# Fitting an antibody to a DinI family protein

An arginine on a short helix of the target, a DinI family protein, sits where the two chains of an antibody Fv meet. Its long side chain offers both a surface to pack against and a positive charge.

Target sequence: MYVELVYDKRNTEGLRNAKGIIEAELTKRIHSIFPEAEIRVKPMQANAVNSDCNKAQKEKINATIQEMFEEADMWMCEGT

Starting antibody: VH: QVQLKESGPGLVAPSQSLSITCTVSGFSLVIYNMNWVRQPPGKGLEWLGVIFFLGNTWYQSTLKSRLSISKDNSKSQVFLKMNSLQTVDTARYYCARTSDGGAIGYWGQGTTLTVSS VL: QIVLTQSPAIMSASLGERVTMTCTVSSSDDDTRYHWYQQKSGSSPKLWIYSTSNLASGVPARFSGSGSGTSYSLTISSMGAEDAATYYCHQDSDSSMTFGAGTKLEIK

Computed backbone of the complex, before any changes:
Amino acid sequence: MYVELVYDKRNTEGLRNAKGIIEAELTKRIHSIFPEAEIRVKPMQANAVNSDCNKAQKEKINATIQEMFEEADMWMCEGT
Amino acid sequence: QVQLKESGPGLVAPSQSLSITCTVSGFSLVIYNMNWVRQPPGKGLEWLGVIFFLGNTWYQSTLKSRLSISKDNSKSQVFLKMNSLQTVDTARYYCARTSDGGAIGYWGQGTTLTVSS
Amino acid sequence: QIVLTQSPAIMSASLGERVTMTCTVSSSDDDTRYHWYQQKSGSSPKLWIYSTSNLASGVPARFSGSGSGTSYSLTISSMGAEDAATYYCHQDSDSSMTFGAGTKLEIK
């Protein structure tokens, strides 16, 4: 099982280590539901969520990612 | 099923302001970029701007001083505001979502704005 | 200020004819992507080709995209009646997004 987040790097201008910060949070949240998942994060000029999961698993992954970014103020920062 | 629908005033007088609302469904605004594009009657497409999924915005350089794009993630709405309207701003206005590869893969039907006295 | 110049502005083709239209860009870098949109009269644009050569879902195999550097092309191997439309190229860069003026393709 893999979960790949492609995120638009233009959205994170001014945030150092955006890829690492996003990867750490995505890993934490996805591993709470799929502990063995391989996490892939790619900064590009696009947005995508890719996985090799069945429909029910994809719905859980998408809901988790949506909640993660709805809470971005809590984790998307360089300090603390 | 991704859906986008623009709603605006239709007809406005010169020098007034435009406000168009794009209501979306079938996806979350928190993870996708949203574009505004216009098309004057009988003419080509003109990109106006984008709001990136975390809220920062880019605008067409010649229109930047008159444009504002904002969104409300909880209402699934994106807003276009344009000041100091002139007759040359008469066009069909589209909201559109980015897809894979950075292209604009999903388009609303558009809403027509006519600027006339 | 990236300028996309589409050529020709208007063209006609007979059914079955091979069609090629071009998009020339004023400057290019490796991070810029180029896309094509089809628009029929009275309808919204549709994504047709993305990232130079990838066909969007539902696009007939007779369409292809190619190009590099400052020159990009859309080709129809055999003109169909449903292919009459206006085609726009689009660039998506680190700093801006722009459309070309379009190529109107008509049946001769």

Every structure here, and every gain, loss or tie, is computed rather than measured. Numbering runs sequentially along each chain, without an antibody numbering scheme.

That arginine, target R10, initially touches heavy-chain F52 and W58 and forms a salt bridge with light-chain D92. The heavy chain also reaches target D8, N11, N47 and F69. Each candidate is made from the best design so far, called the template.

## Around target R10 and N11

What does light-chain D94L do in CDR-L3?

Result: The modelled interaction gets stronger, and this becomes the template. The aspartate only grazes target K9, R10, E13 and Q45, whereas leucine packs against K9, R10 and Q45. These polar residues have hydrocarbon stems, which plausibly suit a nonpolar neighbour.

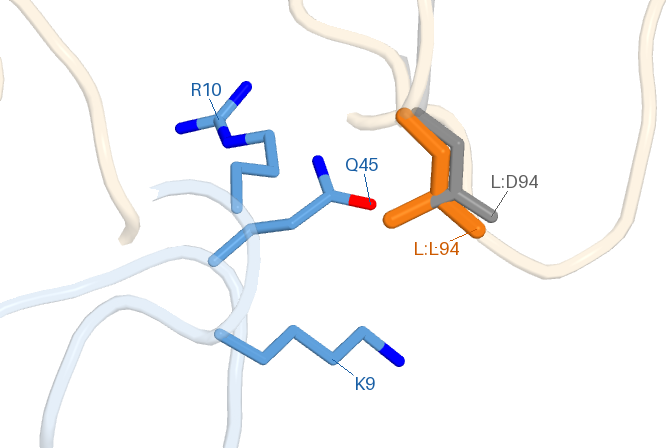
Light-chain D94L beside target K9, R10 and Q45, with the old side chain gray, the new one orange and target residues blue. Here and below, any dashes link polar atoms that lie close in one sampled model; the description keeps to bonds found in a majority of the models.

What about heavy-chain W58H in CDR-H2?

Result: It scores far below the template, which stays. Tryptophan lies against target R10, and histidine's smaller ring may support that arginine less well in this setting. The candidate has no reliable pose in which to check.

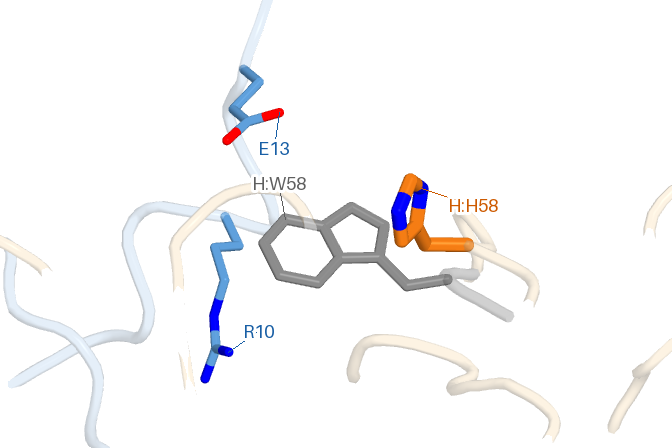
Heavy-chain W58H near target R10 and E13.

How does heavy-chain F53M fare with light-chain L94S and M97K?

Result: The modelled interface deteriorates sharply, leaving the pose uncertain. The changes remove a ring from target Y7, D8, N11 and F69, give up the new leucine, and put a positive charge near target R10. Any of these could be responsible, and none is kept.

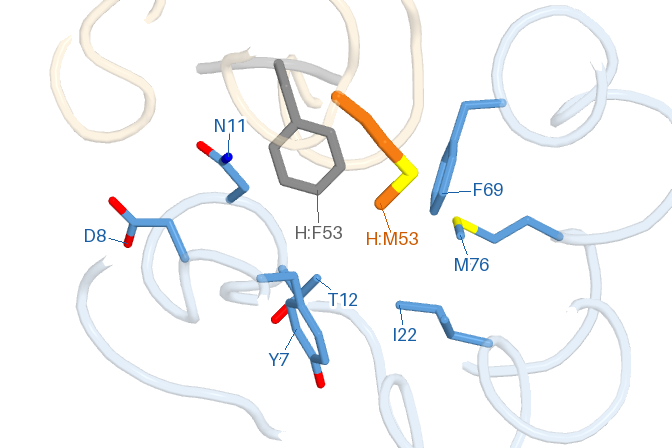
Heavy-chain F53M among target Y7, D8, N11 and F69.

What happens with light-chain S93G?

Result: The candidate scores about level with the template, which is retained. Both residues hydrogen-bond to target R10 through their backbone, so the serine side chain seems to add little.

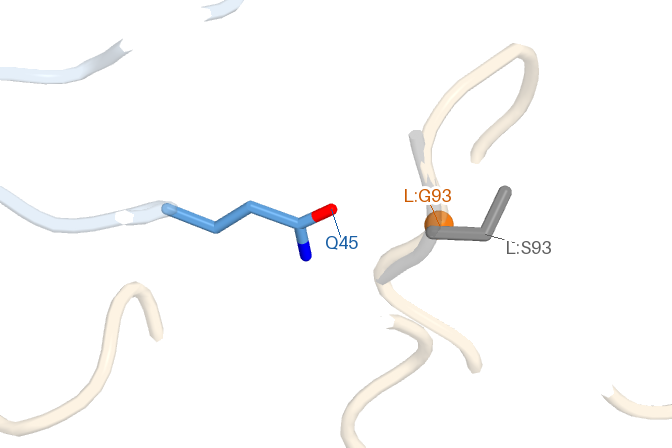
Light-chain S93G with target Q45.

## CDR-H1 and the patch around target F69

What do heavy-chain V30S and I31F do together?

Result: The pair is expected to enhance affinity and is carried forward. Phenylalanine keeps isoleucine's backbone hydrogen bond to target N47 and adds packing against target L5, N47, A48, V49 and F69, a largely hydrophobic patch suited to a broad ring. Heavy-chain position 30 shifts from target Q66 and E70 to F69 and E70.

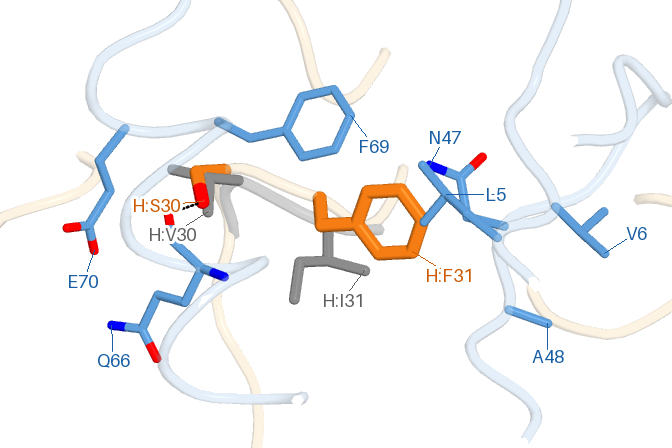
Heavy-chain V30S and I31F by target L5, N47, A48, F69 and E70.

And heavy-chain F31I on its own?

Result: The candidate is far inferior by the score and is dropped. With isoleucine back and the serine still present, no dependable pose emerges. This isolates the phenylalanine as important, probably because it covers a patch that isoleucine cannot fill.

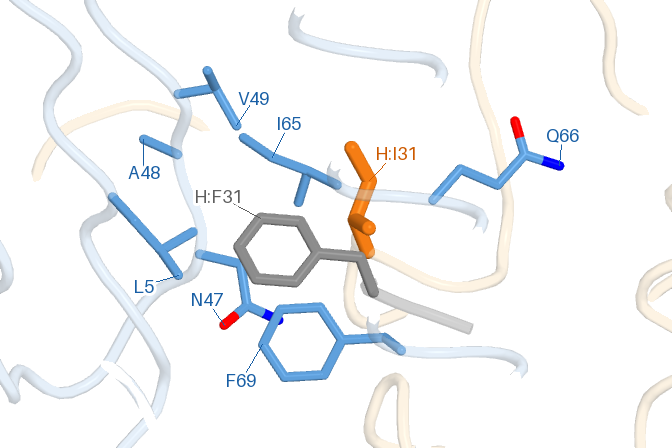
Heavy-chain F31I facing target L5, V49, I65 and F69.

## The heavy-chain loops along target D8 to E13

How do heavy-chain L54Y and G102I compare with the template?

Result: They score far below it and are set aside. The leucine fits against target N11 and M76, while the CDR-H3 glycine skims target Q45 and A46. Added bulk could crowd either spot, though the pose is too uncertain to tell.

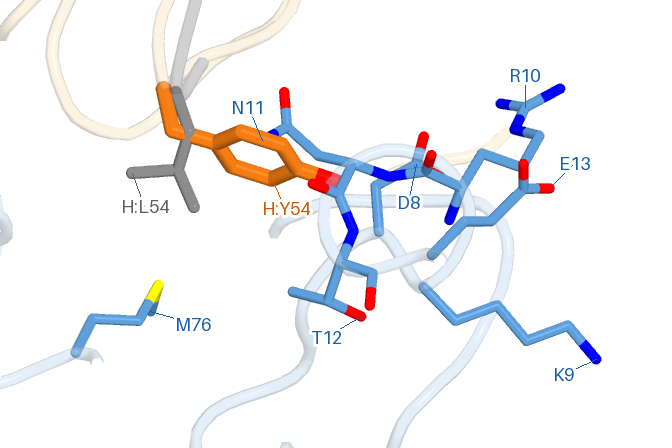
Heavy-chain L54Y laid onto the template's pose, near target N11 and M76.

What follows from heavy-chain N56L and W58Y?

Result: The modelled interaction gets much weaker, so the template stands. The asparagine rests on target N11 and the tryptophan on target R10. Losing a polar amide or shrinking the ring might hurt, but there is no trustworthy structure to examine.

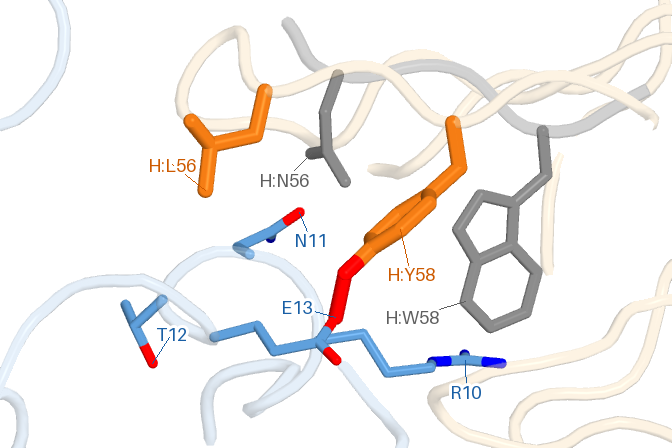
Heavy-chain N56L and W58Y alongside target R10, N11 and E13.

What is the effect of heavy-chain N33D, D100E and G101T?

Result: The modelled interface improves greatly, and all three enter the template. Heavy-chain position 33 trades a hydrogen bond to target D8 for bonds to target N11 and N47, whose amides can donate to a carboxylate. The longer heavy-chain E100 reaches target A48, while heavy-chain T101, like the glycine, hardly meets target A46.

There are apparent costs: the new aspartate sits near the like charge of target D8, and heavy-chain F52 and F53 stop packing on that residue. The net gain cannot be assigned to one change.

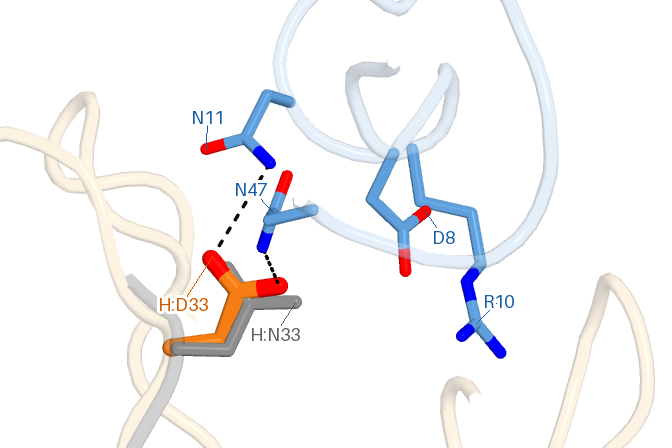
Heavy-chain N33D among target D8, N11 and N47.

What if heavy-chain M34V and W58H arrive together?

Result: The candidate scores above the template and replaces it. Histidine preserves the packing on target R10 and adds a hydrogen bond to target E13. Heavy-chain N56 also bonds to that glutamate, and light-chain D31 gains a salt bridge with target K9, although heavy-chain D33 loses its bond to target N11.

Neither residue at heavy-chain position 34 steadily touches the target. Since the same histidine scores poorly in the earlier setting, its value appears to depend on the valine, the intervening changes, or both.

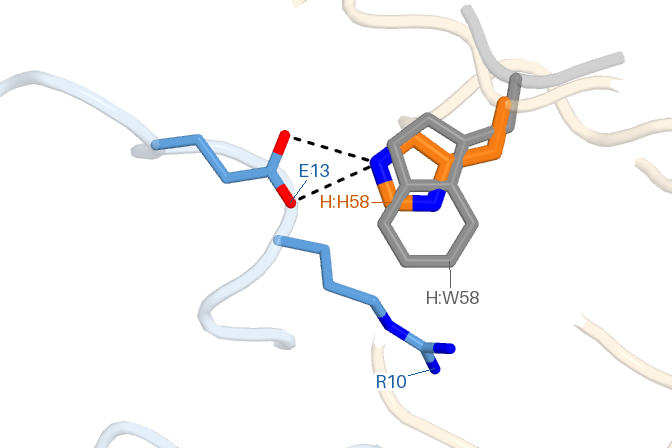
Heavy-chain W58H with target R10 and E13.

Where do heavy-chain F53K and light-chain R33Q lead?

Result: They are expected to reduce affinity greatly and are not kept. No convincing pose is found. The arginine only brushes target Q45, but the phenylalanine contacts target Y7, N11, N47 and F69, so putting a charge in that partly aromatic niche is the likelier cause.

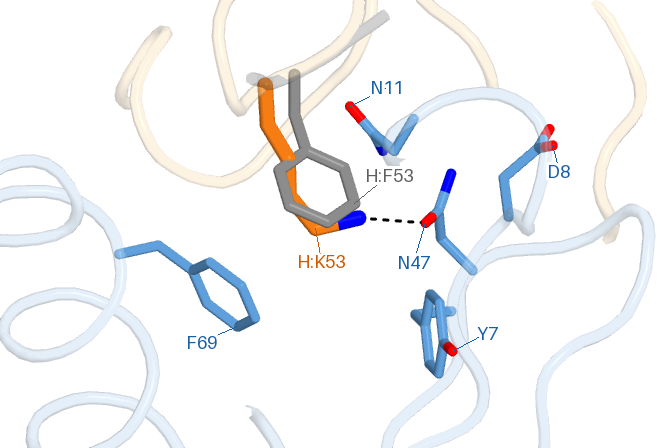
Heavy-chain F53K near target Y7, N11, N47 and F69.

## Target N47 and the flanks of the site

How about heavy-chain S30R with D33N?

Result: This pair scores far below the template, cannot be placed reliably and is discarded. A long, charged arginine replaces a serine that lightly touches target Q66, F69 and E70, and the aspartate bonded to target N47 becomes neutral. Their effects cannot be separated.

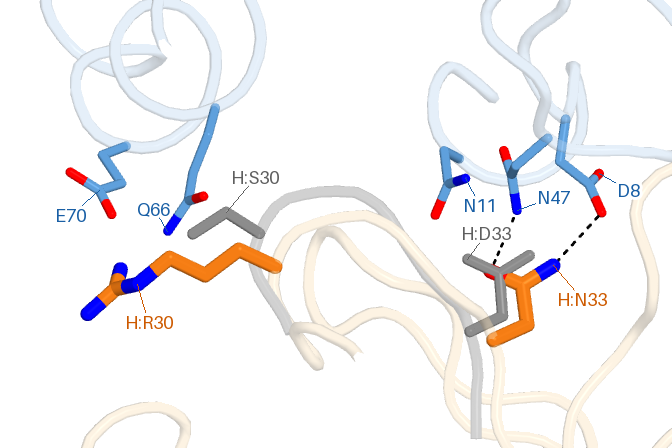
Heavy-chain S30R and D33N with target D8, N47, Q66 and E70.

What comes of heavy-chain G102F and light-chain R33T?

Result: The modelled interaction gets much weaker, and the template is unchanged. Phenylalanine packs against target M44, Q45 and A46, where glycine makes little contact, while threonine loses arginine's faint touch on target Q45. These contacts do not explain the drop.

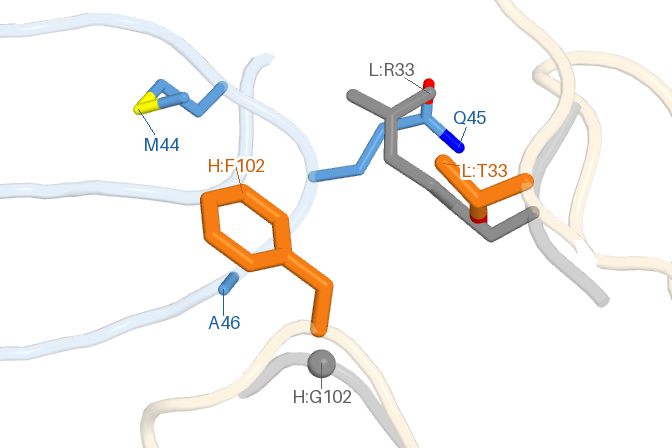
Heavy-chain G102F and light-chain R33T beside target M44, Q45 and A46.

How does heavy-chain D33N combine with light-chain L94S?

Result: The modelled interface deteriorates markedly, and neither change stays. Asparagine bonds to target D8 and N11 instead of N47. Serine makes a backbone hydrogen bond to target Q45 but lacks leucine's packing on target K9, R10 and Q45. Heavy-chain F31 also loses target V49 and I65, so reduced nonpolar contact may outweigh the new bonds.

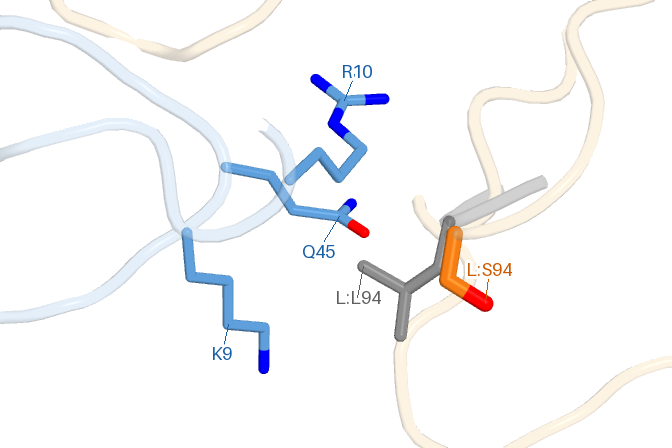
Light-chain L94S next to target K9, R10 and Q45.

What do heavy-chain F31L and H58L bring?

Result: The candidate is inferior by the score and is passed over. Heavy-chain L31 keeps target I65 and F69 but misses target L5, N47, A48 and V49. Heavy-chain L58 holds neither target R10 nor E13. Leucine seems to lack the breadth of one ring and the polarity of the other.

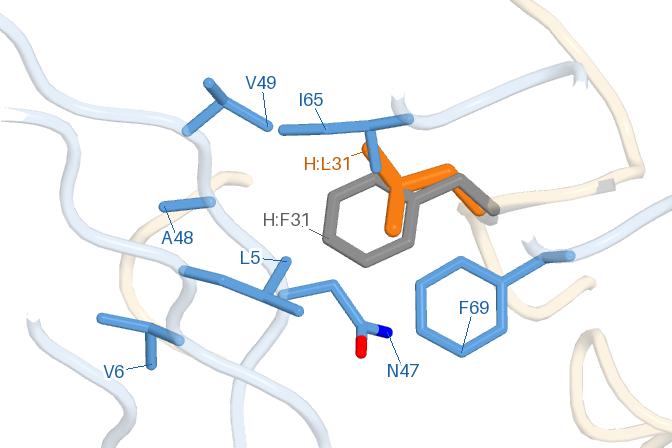
Heavy-chain F31L facing target L5, V49, I65 and F69.

What happens with heavy-chain D33R, F53T and L54V?

Result: The trio is expected to reduce affinity substantially, and the template remains. The charge beside target N47 is reversed, and two side chains covering target N11 shrink. Either could unsettle the centre of the site, though no firm pose shows how.

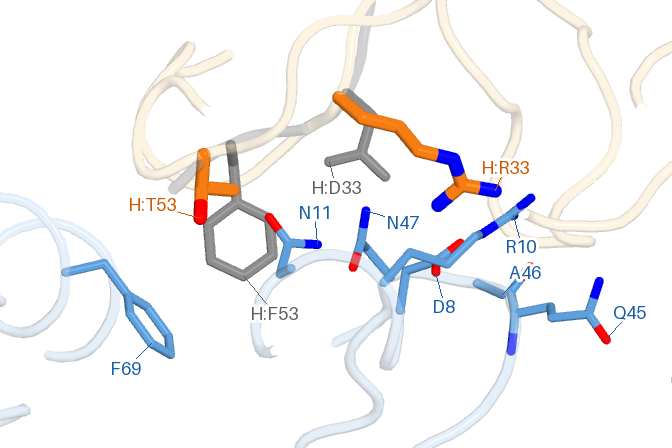
Heavy-chain D33R and F53T laid onto the template's pose, near target D8, N11, N47 and F69.

And heavy-chain D33N with light-chain M97Q?

Result: The candidate scores far below the template and is not adopted. Glutamine loses methionine's marginal contact with target R10. Asparagine again switches from target N47 to D8 and N11, heavy-chain F31 again loses target V49 and I65, and heavy-chain F53 leaves target Y7. The recurrence suggests that the aspartate helps position CDR-H1, although no candidate changes it alone.

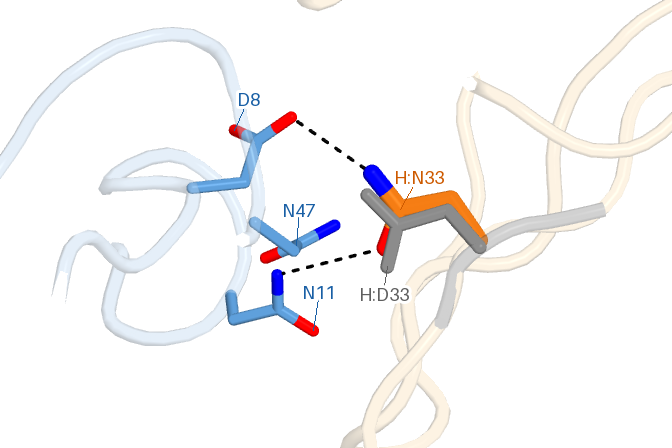
Heavy-chain D33N among target D8, N11 and N47.

## The whole interface

The best design is the template formed by adding heavy-chain M34V and W58H. It also carries heavy-chain V30S, I31F, N33D, D100E and G101T and light-chain D94L. It scores far above the start, with a confidently predicted interface.

Final antibody: VH: QVQLKESGPGLVAPSQSLSITCTVSGFSLSFYDVNWVRQPPGKGLEWLGVIFFLGNTHYQSTLKSRLSISKDNSKSQVFLKMNSLQTVDTARYYCARTSETGAIGYWGQGTTLTVSS VL: QIVLTQSPAIMSASLGERVTMTCTVSSSDDDTRYHWYQQKSGSSPKLWIYSTSNLASGVPARFSGSGSGTSYSLTISSMGAEDAATYYCHQDSLSSMTFGAGTKLEIK

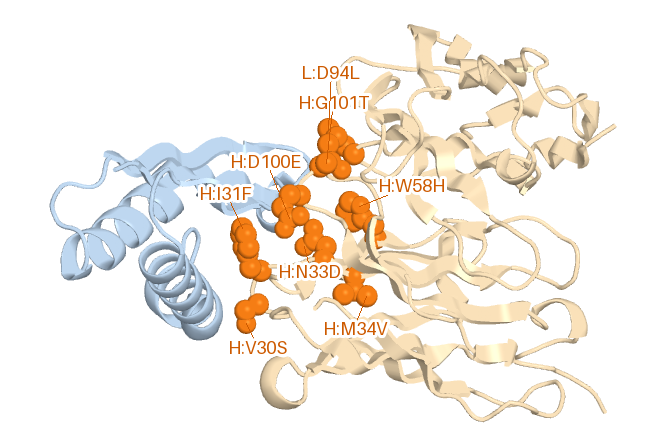
The final complex, with the target pale blue, the antibody pale orange and side chains that differ from the start as orange spheres.

The predictions favor a broad aromatic ring at heavy-chain 31, over target L5, V49, I65 and F69, and a nonpolar leucine at light-chain 94, against target K9, R10 and Q45. Single changes support both choices. Heavy-chain F53 and L54 supply hydrophobic cover around target N11, though their replacements are only tested in combinations.

Among polar contacts, the favored designs have aspartate at heavy-chain 33, bonding to target N47 despite the nearby negative charge. In the final setting, heavy-chain N56 and H58 bond to target E13, while light-chain D31 and D92 pair with target K9 and R10.

The predictions disfavor combinations that replace the rings at heavy-chain 31 or 53, neutralize or reverse the charge at heavy-chain 33, shrink light-chain 94 to serine, or add bulk at heavy-chain G102. They favor histidine at heavy-chain 58 only alongside the other changes, so it should be carried over together with them.